# Editing a minibinder against a bacterial DUF2750 protein

The target is a bacterial protein containing a DUF2750 domain. Its binding site combines strands, the loops around them and part of a helix.

Target sequence: MDKGFESSPEFKAMIKKSARDRYIYSVKRIADWEEAWSLKLNDGFVTTSDKEGNLSMPIWPFKEYAMKCIGDEWEDCKTQKIHLNTLLEEILTNLSEEGTYVVVFKVPEDPEFARVSADDFKNNLLYECS

The starting design is an 82-residue minibinder: SKESKEEKYEKEAKRAKALLEAAKKAKDEETLKAYIAKAKKKIKGFGLEDGLMVVPGSPLKPMVLAWKKAVNKLEAILKARQ

All structures and binding outcomes here are computed, not measured.

The binder's strand, G51 to V55, pairs with the target's backbone at T47 and S49. Its third helix lies across target G53, L55 and E98. Each variant modifies the running best, initially the starting design, and edits always refer to binder residues.

## 1. M53→S, V54→T, K61→S

Do these edits strengthen the binder's hold on the target?

Result: No, predicted binding gets far weaker.

Binder M53 originally rests against target L41 and V46, V54 pairs with target T47, and K61 forms a salt bridge with target E98. The variant has no reliable placement. Losing hydrophobic surface on the strand may contribute, though the edits cannot be separated.

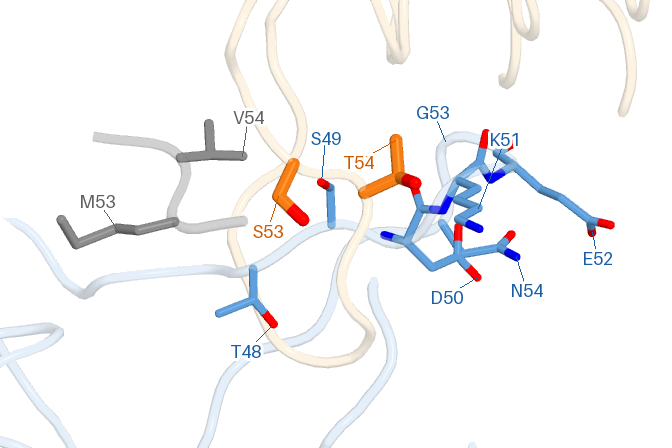
M53→S and V54→T on the earlier pose near target T48 to N54, with old side chains gray, new ones orange and target residues blue. Throughout, dashed lines are the polar contacts of just the one model drawn; the text counts only contacts that most of the models share.

## 2. I43→Q, E49→H, M53→F

True or false: with these edits, the binder no longer binds as well as the running best.

Result: True, it is predicted to bind far less well.

Beforehand, binder I43 touches target E52, and E49 hydrogen-bonds to target S49. Afterwards, the binding arrangement is uncertain. Phenylalanine keeps position 53 hydrophobic, but its rigid ring may fit less easily than methionine.

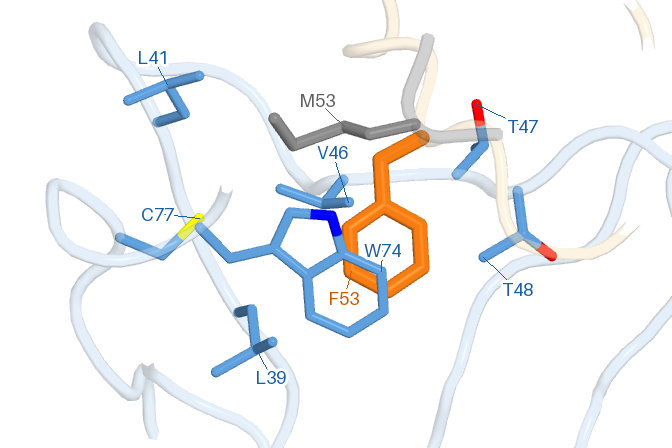
M53→F beside target L41, V46 and W74.

## 3. D50→L, L65→F

What does this pair do to affinity?

Result: It lowers predicted affinity sharply.

Binder D50 hydrogen-bonds to the backbone of target K51, which a leucine side chain cannot do. Binder L65 sits against target L55 and E98, where a ring may be too bulky. Without a dependable model of the complex, both explanations are tentative.

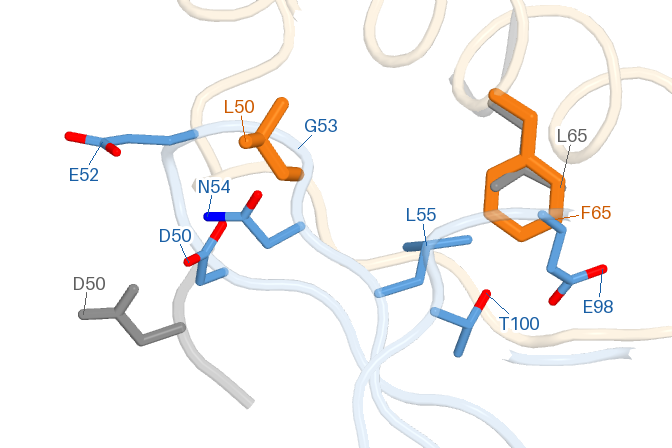
D50→L and L65→F on the earlier pose, near target D50, L55 and E98.

## 4. D50→G, L52→V, K68→R

Does this combination tighten the binder's grip?

Result: No, modelled binding is much weaker.

In the running best, binder L52 pairs with target S49, and K68 reaches target E52 to N54. The variant's contacts are unclear. Glycine removes the side chain that bonds to target K51 and may loosen the binder's loop.

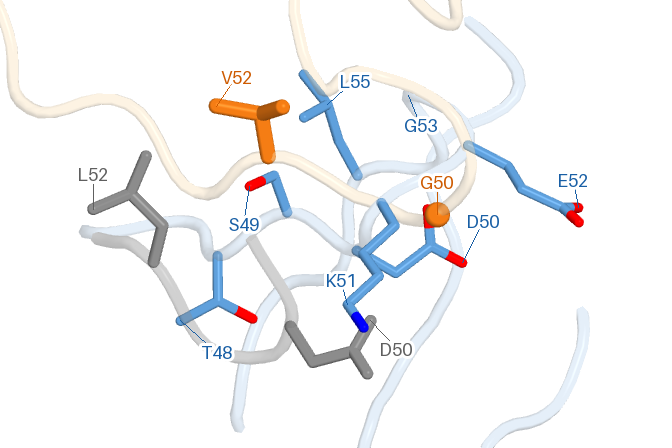
D50→G and L52→V on the earlier pose, near target S49, K51 and L55.

## 5. V55→I, V64→I, K68→R

True or false: these edits leave the binder holding on less well.

Result: False; it is predicted to bind better, and all three carry forward.

Binder I55 still meets target L41, and I64 still meets target G53 and L55. Binder R68 keeps lysine's hydrogen bonds to target E52 and N54 and adds packing against N54. Slightly larger side chains may fill the interface better, even as binder K61 loses its salt bridge.

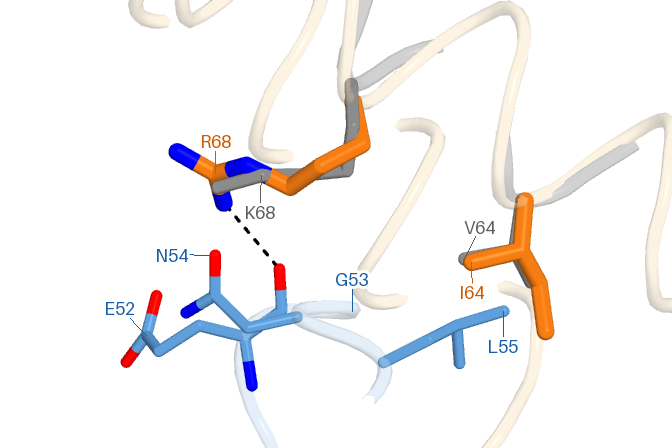
K68→R and V64→I beside target E52, G53, N54 and L55.

## 6. L52→P, P56→L

How does affinity respond to these edits?

Result: Predicted affinity drops steeply.

Binder L52 pairs with target S49 and P56 touches target L41 and G44, but the variant finds no convincing fit. Proline lacks a backbone amide hydrogen and often disrupts strands, making L52→P a plausible cause.

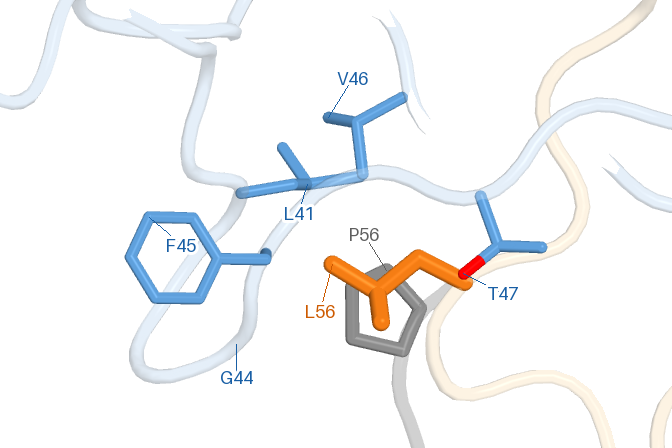
P56→L near target L41, G44 and F45.

## 7. L48→E, M53→Y, R68→N

Do these edits strengthen binding?

Result: No, computed binding is far weaker.

Binder L48 only grazes the target, while M53 and R68 are well engaged. The new contacts cannot be trusted, but tyrosine may crowd target L41 and V46, and asparagine may be too short to reach target E52 and N54.

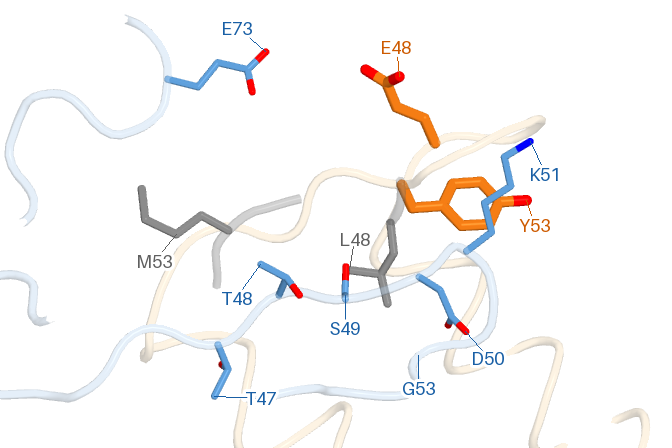
M53→Y and L48→E on the earlier pose, near target T47 to K51 and E73.

## 8. P56→M, K61→Q

True or false: this variant binds less well than the running best.

Result: False; predicted binding improves, and both edits are kept.

Binder M56 trades proline's contacts with target L41 and G44 for packing against target F45, T47 and M57. It also forms a backbone hydrogen bond with F45, plausibly extending the strand pairing. Nearby, binder V54 gains contact with target L55, and I55 with target G44. Binder Q61 only brushes target L55, where lysine had packed. The contacts point to M56, although neither edit is tested alone.

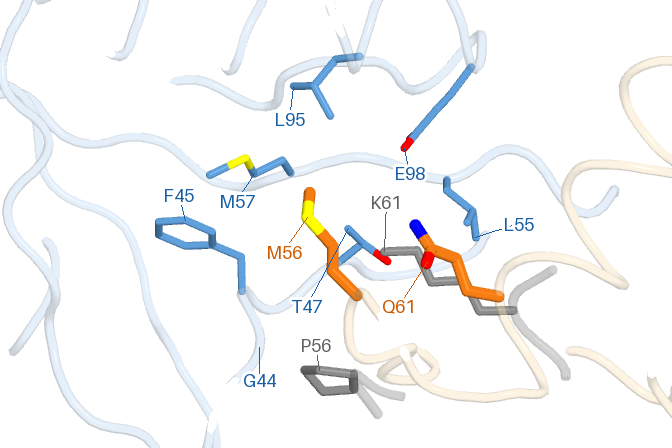
P56→M and K61→Q among target F45, T47, L55, M57 and E98.

## 9. D50→L, V54→F

What do these edits do to affinity?

Result: They greatly reduce predicted affinity.

The variant cannot be placed with confidence. Binder V54 lies against target T47 and L55, where phenylalanine may obstruct strand pairing. Leucine also removes the side-chain bond to target K51.

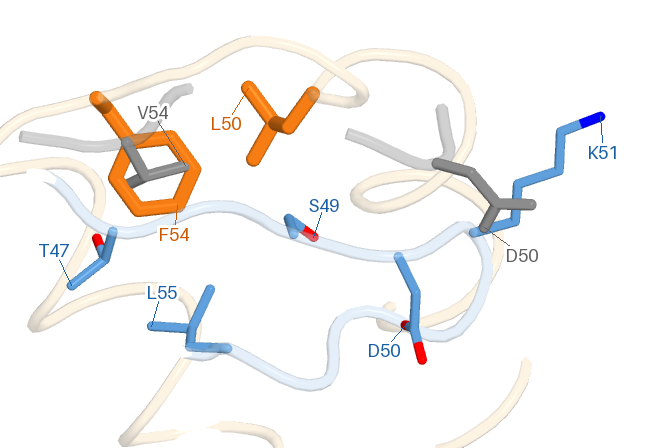
V54→F and D50→L near target T47, K51 and L55.

## 10. E49→K, Q61→K, K69→M

Does this trio improve the binder's hold?

Result: No, predicted binding weakens greatly.

The binder shifts. Its K49 bonds to target K51 instead of S49, K61 bonds to target T47, and M69 meets target E98. Meanwhile, binder G51 and L52 lose their backbone pairing with target S49, which the new contacts apparently cannot replace.

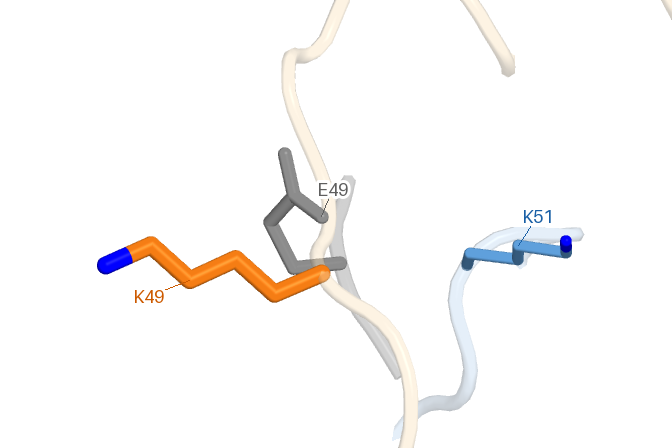
E49→K beside target K51.

## 11. K41→E, D50→E, P62→F

True or false: with these edits, binding falls below the running best.

Result: False; modelled binding is stronger, and this becomes the running best.

Binder E50 rests against target D50, giving up aspartate's contacts with target K51. Binder positions 41 and 62 have no consistent target contact before or after. The contacts do not explain this gain.

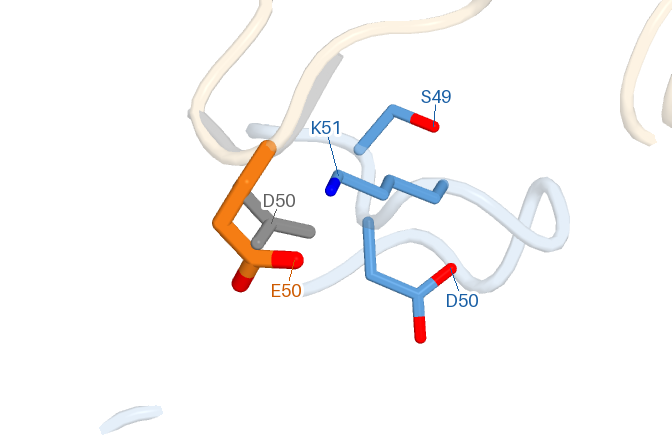
D50→E near target S49, D50 and K51.

## 12. E50→A, V54→P, L65→M

Where do these edits take affinity?

Result: Far lower, by prediction.

The original residues touch target D50, T47, L55 and E98, and no reliable complex emerges once they change. Proline may strain the binder's strand, though the other edits could contribute.

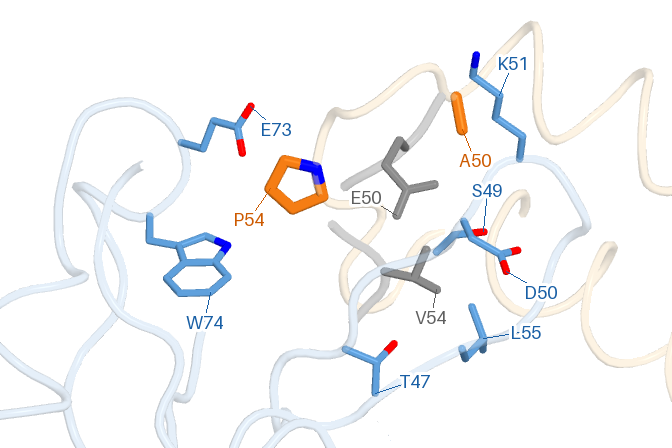
V54→P and E50→A on the earlier pose, near target T47, D50 and L55.

## 13. L48→F, V54→P

Does this pair strengthen binding?

Result: No, binding is expected to be much weaker.

Binder residue 48 moves its contact from target K51 to G53. Binder P54 keeps backbone bonding to target T47 but loses valine's contact with target L55. Binder L52 also loses target S49, and M53 loses target L41, suggesting a disturbance along the strand.

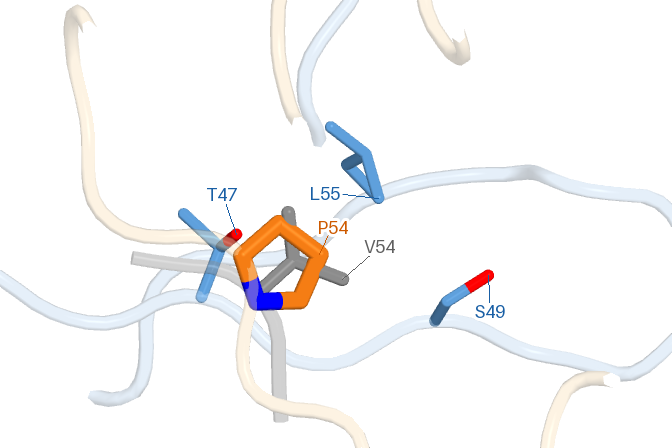
V54→P beside target T47, S49 and L55.

## 14. E49→A, L65→V

True or false: these edits cost the binder some of its grip.

Result: False; predicted binding is about the same, and the running best stays unchanged.

Binder position 49 only skims the target either way. Binder V65 keeps target E98 but loses target L55. Possibly compensating, binder M56 gains target L95, and K69 forms a salt bridge with target E97.

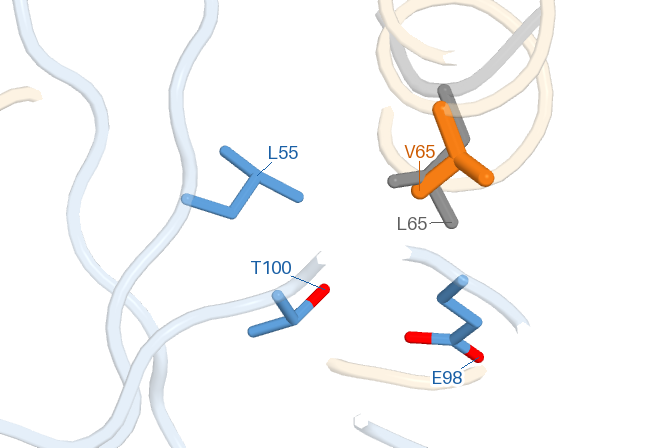
L65→V near target L55, E98 and T100.

## 15. E50→R, I55→M, L65→R

What happens to affinity with these edits?

Result: Computed affinity falls a long way.

Binder M55 keeps target L41 but loses isoleucine's contacts with target G44 and V46. Binder R50 hardly reaches target D50, while R65 retains leucine's partners. Poorer packing may matter, as may placing a charge beside hydrophobic target L55.

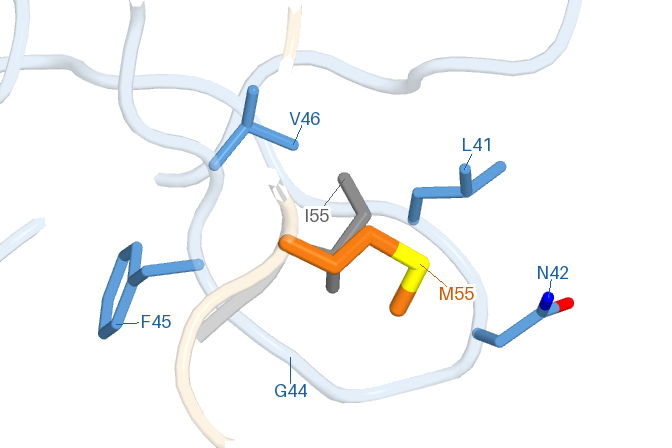
I55→M beside target L41, G44 and V46.

## 16. L52→G, R68→K

Do these edits help the binder hold on?

Result: No, predicted binding gets weaker.

Binder G52 still pairs with target S49, and K68 keeps arginine's partners, although binder L48 loses target K51. Such similar contacts explain little. Glycine's flexibility may destabilize the strand.

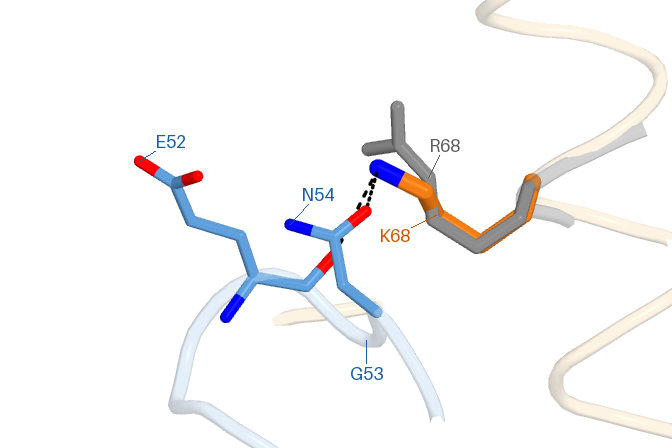
R68→K beside target E52, G53 and N54.

## 17. I43→W, I55→Y, R68→Y

True or false: with these aromatics, the binder no longer matches the running best.

Result: True, it is predicted to bind far less well.

Binder I43 and R68 normally meet target E52, while I55 nestles against target L41, G44 and V46. Large rings may not fit these spaces, but there is no trustworthy bound structure to check.

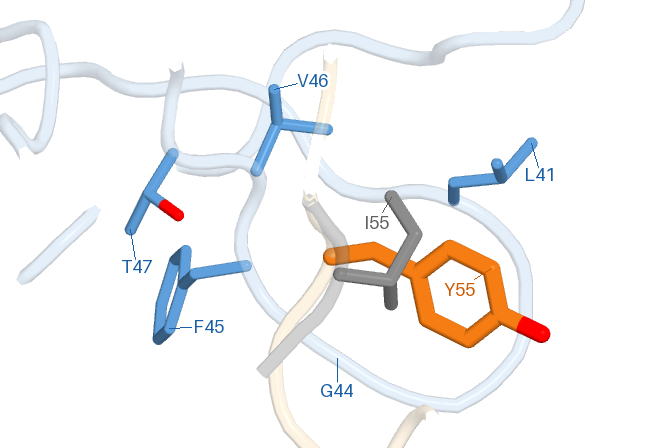
I55→Y near target L41, G44 and V46.

## The final design

Variant 11 is the overall best, with a confidently modelled interface and far better predicted binding than the start. It carries K41→E, D50→E, V55→I, P56→M, K61→Q, P62→F, V64→I and K68→R.

Final sequence: SKESKEEKYEKEAKRAKALLEAAKKAKDEETLKAYIAKAKEKIKGFGLEEGLMVIMGSPLQFMILAWRKAVNKLEAILKARQ

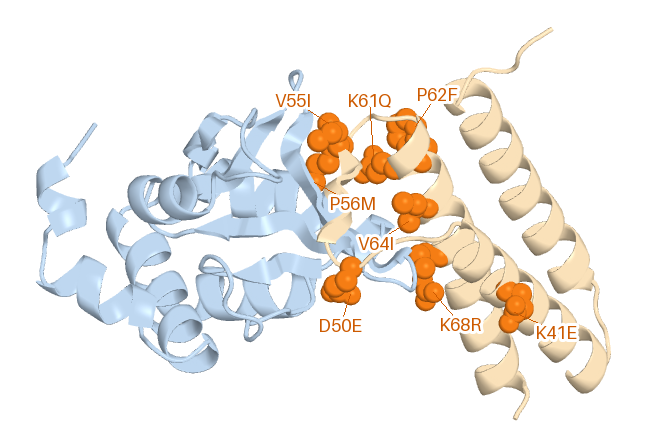
The final complex, with the target pale blue, the binder pale orange and side chains that differ from the start as orange spheres.

## What this target wants

The predictions favor a binder strand whose backbone pairs with the target: G51 and L52 with target S49, V54 with target T47, and the adjoining M56 with target F45. Since edits always come in groups, individual side-chain preferences are inferences.

Along this stretch, they favor nonaromatic hydrophobic side chains: binder M53 and I55 against target L41 and V46, V54 against target L55, and M56 reaching target M57. On the binder's helix, I64 and L65 cover target L55, while the long R68 donates hydrogen bonds to target E52 and N54. An acidic residue appears to suit binder position 50.

The predictions argue against proline or glycine at binder position 52, proline at 54, aromatic rings at 53 to 55, and new contacts bought at the cost of backbone pairing.